The target is shikimate dehydrogenase (NADP(+)) from Chlorobium phaeobacteroides.

Target sequence: MMQPEKILGLIGRNIAYSRSPLIHNTACDLLALPYVYTIFNIASADLIEPAIAGARALGIAGLNVTTPYKTTVVPFLDELSPEAASIGAVNTIVNNNGHLAGYNTDIAGFAAPLRPYAQRIKGNPVSVFGNGGAALAAIEAFRIFFHPCCVYLFVRDSAKASAMLENYVHRDIVTLCLIEELFSGESGAIAKIQRSLVIVNATPIGTAGRQNETETSILPLDTELLHPDHIVYDMVYNPLFTPLIKAAKASGAATISGIEMLLGQAARSFELWTGKEMPLEQVRAVLINNLLSSP

Starting binder: MEEVFKKLEELIELVKELTPEQRQPFRGYDPEEIRGNFKNYVENNDLDEEELEILERALKTMAEIVREQIEMGRKIGQ

Folding the sequences together gives this model.
């Protein structure tokens, strides 16, 4: 006898093509769990309060939250995990009989594939590219798990980056840098990349099907910026092997694919909602086959 | 590369046995489109040995999942 289905969903804007439903519905099917995961595409920020109130009232079991609402949901929750409170952003909401708890599983998901490098990262600089929730999650993961001497945050727009950092209580570990200075060959920016042990792409640059006019990567890949001691972590997962990842491999650097971040954050959310460990090897295979079977 | 295409063909033969509902992970593409998209990706993306091993493992694991779906569907539909 089938149990009544429980509802999970993703809140965001323009998110119809998210792979999160595939990931979570596959996991639920494999484990015979009575959940369905769907998309809640929300057009504007002023609709977030009524959406959260509705989720509470309707008994929606849990939510993921993505751009642009990760900070917007925070005032409407009953509690925050320490990591979510630290960065002021939530990607996961658990509904316990009307009590809404906010988490940020991007932090743990980001950190997981870096654990083998923890001793090397300690006391060394790292570089993070981006000005959104993914960049903030990476910065906080570095702070609490790896203890770099500093974080160089490379952005296109310093005003947007300053706004992102406004509610981040540990923002003093961050040095703002401009991406355009790397492409212009500015020696200080180049030196920061060369000295960084880990280079993280937390931007959508490199995503398949998006035509960025001038760059296919966060770095000028036709230069000798990358070297064998780098660890290059690209949060882009489509294409599966980005231009950045391919360039890093050609330079002898270690690489981490964005599929691992995507799976890691999803697995933590799944455990918070269901109490079950995600069958990662099977879900990974389904996701890879989905990415490659589509044009 | 030879081993990846071998695993792809094994998977495609299993996918042909799926109902359209069971093909959801492939987003409704038919078996020939799936084969073509995989071959095109592998042949045009200059994959190294590690990348080919990742794809080979993903194809093998997907085939195990599909085999289980086919066996479950036969039991339910009897």
């Amino acid at each position: 006898m089938m149990q009544p289905e429980k509802i999970l969903g993703l809140i965001g804007r323009n998110i119809a093509y998210s792979r999160s439903p595939l990931i979570h519905n596959t996991a639920c099917d494999l484990l015979a769990l009575p959940y369905v995961y769907t998309i809640f595409n929300i057009a504007s920020a002023d609709l977030i309060e009524p959406a959260i109130a509705g989720a509470r009232a309707l008994g929606i079991a849990g939510l993921n939250v993505t751009t642009p609402y990760k900070t917007t949901v925070v005032p409407f929750l009953d509690e925050l995990s320490p990591e979510a409170a630290s960065i002021g952003a939530v990607n996961t909401i658990v509904n316990n009989n009307g009590h809404l708890a906010g988490y940020n599983t991007d932090i743990a998901g980001f950190a997981a594939p870096l654990r083998p490098y923890a001793q090397r990262i300690k006391g060394n600089p790292v570089s993070v590219f981006g000005n959104g929730g993914a960049a903030l999650a990476a910065i906080e993961a570095f702070r609490i798990f790896f203890h770099p001497c500093c974080v160089y945050l490379f952005v296109r727009d310093s005003a947007k980056a300053s706004a992102m950092l406004e509610n981040y209580v540990h923002r003093d570990i961050v040095t703002l840098c401009l991406i355009e200075e790397l492409f212009s060959g500015e020696s200080g920016a180049i030196a920061k990349i060369q000295r960084s042990l880990v280079i993280v792409n937390a931007t959508p640059i490199g995503t398949a099907g998006r035509q960025n006019e001038t760059e296919t990567s966060i770095l000028p890949l036709d230069t000798e910026l990358l070297h064998p001691d780098h660890i290059v972590y690209d949060m882009v997962y489509n294409p599966l092997f980005t231009p950045l990842i391919k360039a890093a491999k050609a330079s002898g650097a270690a690489t981490i694919s964005g599929i691992e971040m995507l799976l890691g954050q999803a697995a933590r959310s799944f455990e918070l909602w269901t109490g079950k460990e995600m069958p990662l090897e099977q879900v990974r295979a389904v996701l890879i086959n989905n990415l490659l079977s589509s044009p | 590369m030879e081993e990846v295409f071998k695993k792809l063909e094994e998977l495609i033969e299993l996918v042909k046995e799926l109902t359209p509902e069971q093909r959801q992970p492939f987003r409704g593409y038919d078996p020939e489109e799936i084969r073509g998209n995989f071959k095109n990706y592998v042949e045009n993306n200059d994959l190294d040995e590690e990348e080919l091993e990742i794809l080979e493992r993903a194809l093998k694991t997907m085939a195990e999942i599909v085999r289980e779906q086919i066996e479950m569907g036969r039991k339910i539909g009897q």

All structures here are predicted, and every verdict on binding is computed from them rather than measured.

## Variant 1: P25Q, F38P, L59Q

Together, P25Q, F38P and L59Q rank far worse than the starting design, our first parent sequence. In binder helix 2, F38 lies against target N289, L292 and S293, whereas proline loses N289 and may distort the helix. Binder residue 25 trades target V286 and N290 for a hydrogen bond to D29, residue 59 stays marginal, and the pose shifts. No single replacement can be blamed.

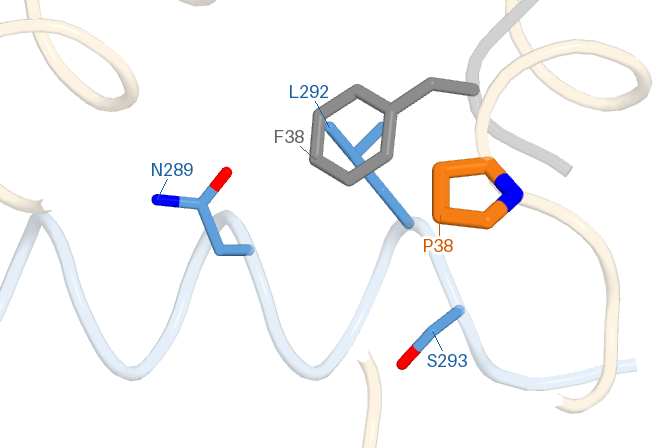
F38P beside target N289, L292 and S293, with the old side chain gray, the new one orange and target residues blue. Dashes in these pictures mark polar contacts in a single prediction; the text counts only contacts that most of the models share.

## Variant 2: E51K

E51K is expected to reduce affinity sharply. E51, in binder helix 3, rests on target F241 and forms salt bridges with K246 and K249. A positive charge here probably repels those lysines, and the model finds no reliable binding pose.

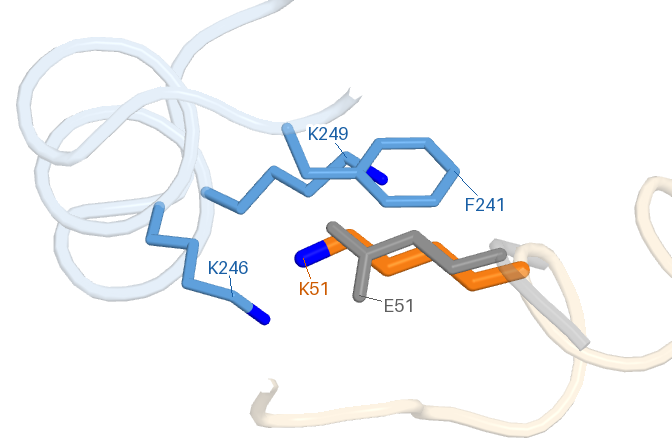
E51K overlaid on the parent pose, near target F241, K246 and K249.

## Variant 3: P25L, E51I, T61L

Combining P25L, E51I and T61L is predicted to impair binding. The binder docks differently: residue 61 leaves target Q282 and A285 for I42, L47 and A51, while binder L25 only grazes the target and I51 has no lasting partner. Losing the E51 salt bridges may be what unsettles the original pose.

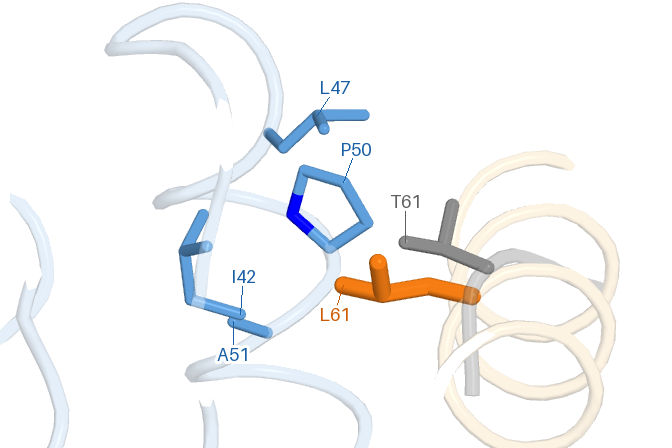
T61L with target I42, L47, P50 and A51, the old binder superimposed on the new pose.

## Variant 4: L55N

The L55N variant ranks far worse. From binder helix 3, L55 contacts the hydrophobic target residues F241 and L292. Asparagine leaves no convincing pose, plausibly because its amide is costly to bury against nonpolar side chains.

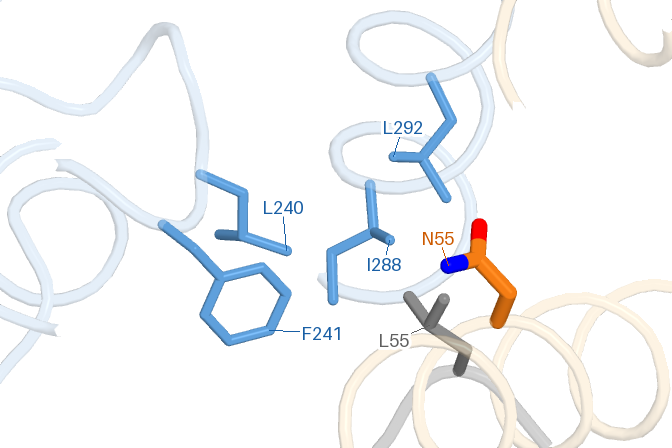
L55N with target L240, F241, I288 and L292.

## Variant 5: E50M

E50M is predicted to improve binding greatly, and this variant becomes the parent sequence. In binder helix 3, a salt bridge to target K249 gives way to a glancing methionine contact, which does not explain the gain. The new interactions appear at the binder's C-terminus, where I76 meets target T26 and the backbones of G77 and Q78 hydrogen-bond to target D29. The benefit may therefore be indirect.

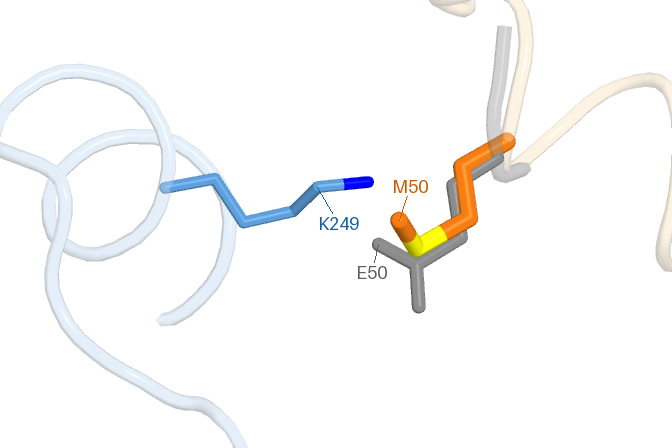
E50M next to target K249.

## Variant 6: Q78I

With Q78I, the design ranks far worse than its new parent. The binder's last residue loses its backbone hydrogen bond to target D29, and distant contacts with target S293 and K246 also go. Isoleucine has the same backbone atoms, so the side chain presumably acts by changing how the tail settles.

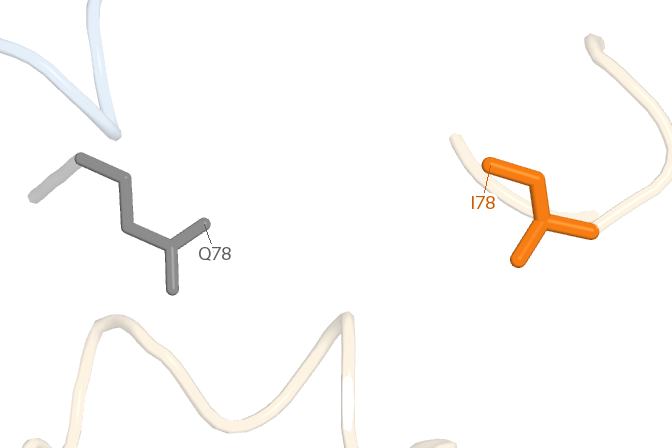
Q78I, with the old binder placed on the new pose and no target residue near enough to draw.

## Variant 7: F38W

F38W leaves predicted binding about the same and is not kept. In this parent, binder F38 contacts target L292. The larger tryptophan also reaches I288 and hydrogen-bonds to N289. However, the backbones of binder P25 and F26 lose their hydrogen bonds to target N290 and S293, so gains and losses may cancel.

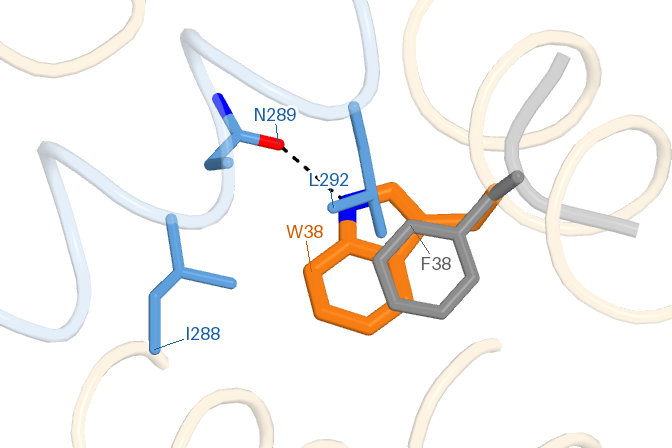
F38W against target I288, N289 and L292.

## Variant 8: R27D

R27D is expected to reduce affinity substantially. Binder loop residue R27 sits close to the like charge of target R19, so an acid looks attractive. Yet the arginine also lies against target N290 and hydrogen-bonds to S294. Aspartate yields no dependable pose, suggesting that this parent's loop relies on those contacts.

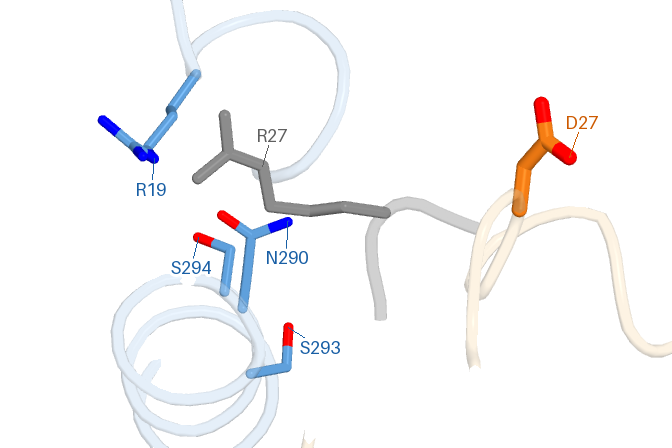
R27D overlaid on the parent pose, with target R19, N290, S293 and S294.

## Variant 9: F26L, R27K, M62Q

The combination of F26L, R27K and M62Q ranks far worse. Both binder loop positions disengage, residue 26 from target S293 and residue 27 from target N290 and S294. In helix 3, binder Q62 keeps methionine's contacts with target V286 and N289 and adds a hydrogen bond to the latter. The loop looks the likelier cause, though the effects are not separated.

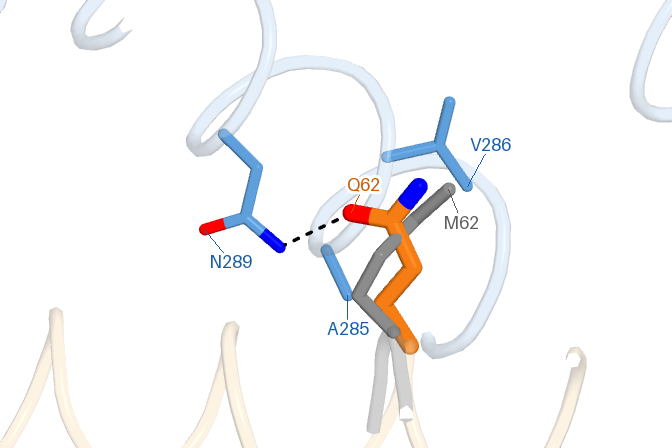
M62Q beside target A285, V286 and N289.

## Variant 10: F26L, R27K, M62A

Pairing F26L and R27K with M62A is also predicted to impair binding severely. This time no trustworthy pose emerges. Alanine is probably too short to replace methionine against target V286 and N289, which would compound any weakening of the binder loop.

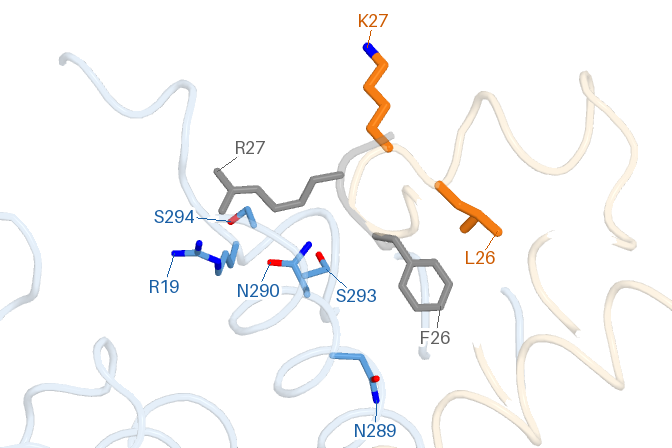
R27K and F26L overlaid on the parent pose, near target R19, N289, N290, S293 and S294.

## Variant 11: Y29Q, F38W, M62L

Y29Q, F38W and M62L together are expected to enhance affinity, and all three join E50M in the parent sequence. Where binder Y29 leans on target S294 and P295, Q29 hydrogen-bonds to target N289 and S293. Binder W38 again covers target I288 and L292 and bonds to N289, while binder L62 sits on the nonpolar target residues A285 and V286.

F38W alone makes little difference, so the gain seems to need at least one of the other replacements, perhaps acting with the tryptophan.

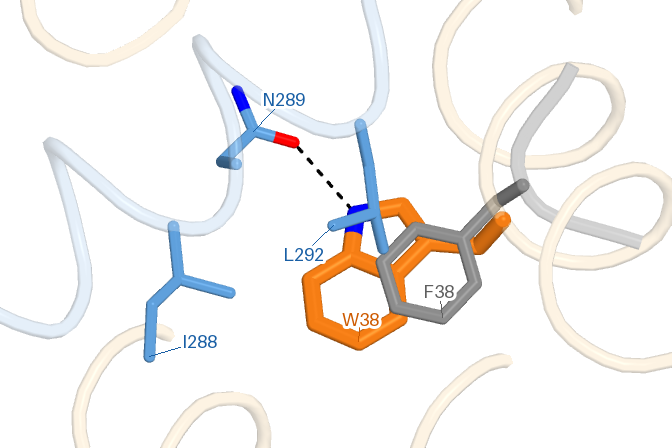
F38W among target I288, N289 and L292.

## Variant 12: Y41L, L55M, L62P

A variant carrying Y41L, L55M and L62P ranks far worse. In the parent, binder Y41 and L55 both touch target F241, and binder L62 touches A285 and V286. The variant cannot be placed with confidence. Proline within helix 3 is a natural suspect, but altered packing around F241 could matter too.

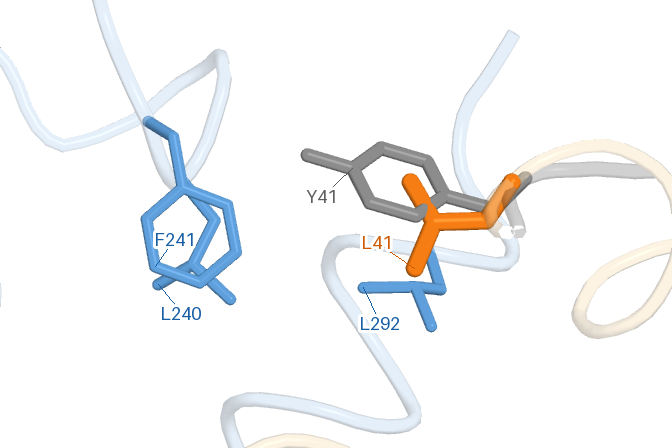
Y41L overlaid on the parent pose, with target L240, F241 and L292.

## Variant 13: E17Q, R27D, I34L

Predicted binding is essentially unchanged by E17Q, R27D and I34L, so the parent sequence stays. Binder residue 17 remains off the interface, and residue 34 only brushes target N289. Binder D27 hydrogen-bonds to target N290, while binder Q29 loses its bond to N289.

Compare variant 8: in the present parent, R27 rests on target L22 instead of N290 and S294, so there may be less to lose by replacing it.

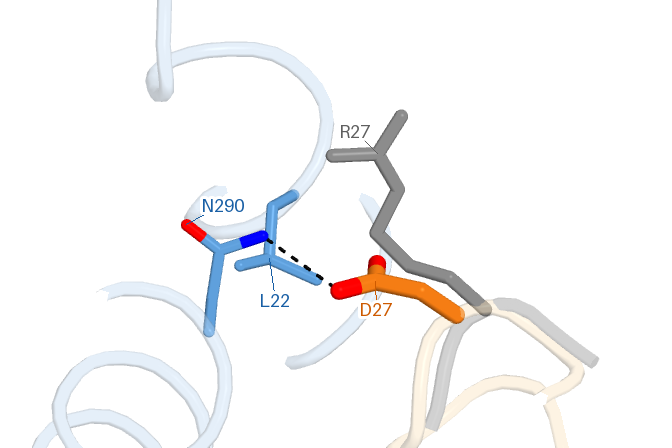
R27D with target L22 and N290.

## Variant 14: Y41K, E51Y, R57K

Introducing Y41K, E51Y and R57K is predicted to impair binding markedly. Binder K41 gains a hydrogen bond to the target S294 backbone but leaves F241. Binder Y51 contacts target F241, I245 and K249 but cannot form the K246 salt bridge. Binder K57 preserves the bridge to target E281, making the first two replacements the more likely causes.

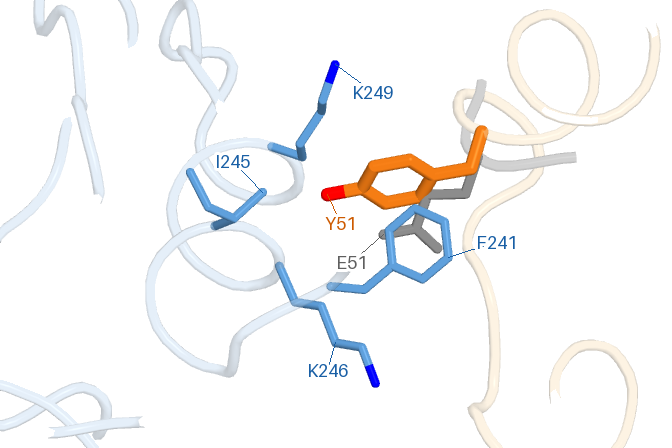
E51Y beside target F241, I245, K246 and K249.

## Variant 15: T61S

T61S ranks level with the parent and is not carried forward. Threonine in binder helix 3 contacts target Q282 and A285, whereas serine only skims E281 and A285. The extra methyl group apparently contributes little.

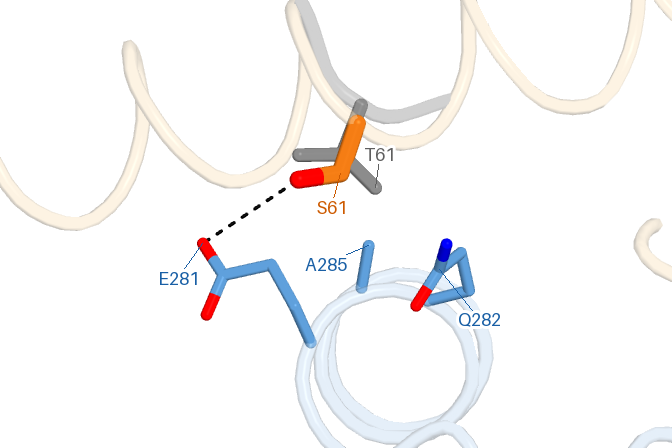
T61S near target E281, Q282 and A285.

## Variant 16: W38F, E51H, I54Q

W38F, E51H and I54Q are together expected to reduce affinity greatly. With no credible pose, we can only reason from the parent's contacts. Phenylalanine lacks tryptophan's hydrogen-bond donor for target N289, histidine lacks the negative charge for target K246, and glutamine brings a polar group toward target F241.

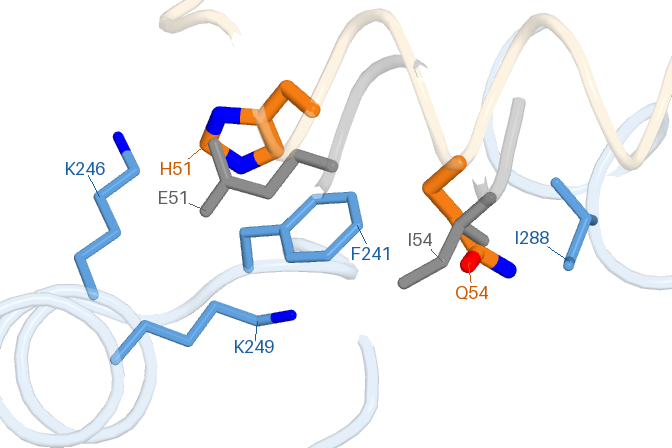
E51H and I54Q overlaid on the parent pose, with target F241, K246, K249 and I288.

## Variant 17: Y41F

Y41F makes no appreciable difference to predicted binding, and tyrosine is retained. Either ring reaches from binder helix 2 to target F241 and L292, so the hydroxyl appears dispensable.

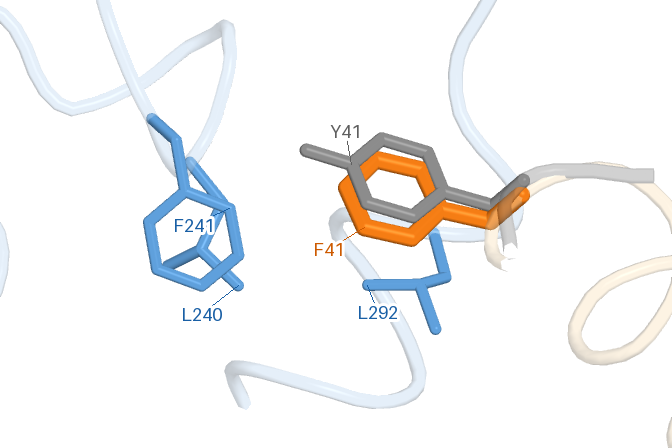
Y41F beside target L240, F241 and L292.

## The resulting design

The best design is variant 11, which carries Y29Q, F38W, E50M and M62L. It ranks far better than the start, and its interface is predicted with confidence.

Final binder: MEEVFKKLEELIELVKELTPEQRQPFRGQDPEEIRGNWKNYVENNDLDEMELEILERALKTLAEIVREQIEMGRKIGQ

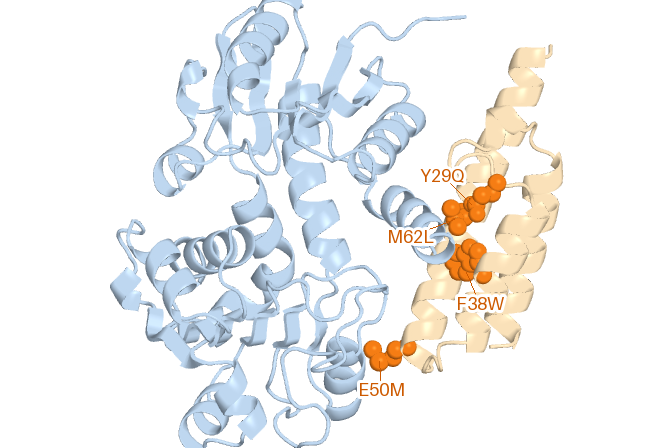
The final complex, with the target pale blue, the binder pale orange and side chains that differ from the start as orange spheres.

## What the predictions favor

The predictions favor hydrophobic cover for target F241, supplied by binder Y41, L47, I54 and L55. Position 41 accepts tyrosine or phenylalanine, and position 55 strongly prefers leucine to asparagine. Next to this patch, they favor glutamate at binder position 51, paired with target K246: every variant that replaces it ranks worse. At binder position 50, methionine does much better than glutamate, although it makes little direct contact.

Along the target helix from E281 to S293, the favored combination is a hydrogen-bonding Q29, a large aromatic W38 and a nonpolar L62 on the binder, supported as a set rather than individually. Binder R57 pairs with target E281, and position 61 tolerates threonine or serine.

The clearest things to avoid in the binder are lysine at 51 and asparagine at 55, along with isoleucine at 78 in the one parent tested. Prolines in the interface helices appear only in poorly ranked combinations. Replacements in the loop around positions 26 and 27 need checking in each new parent, since their predicted cost seems to depend on the rest of the sequence.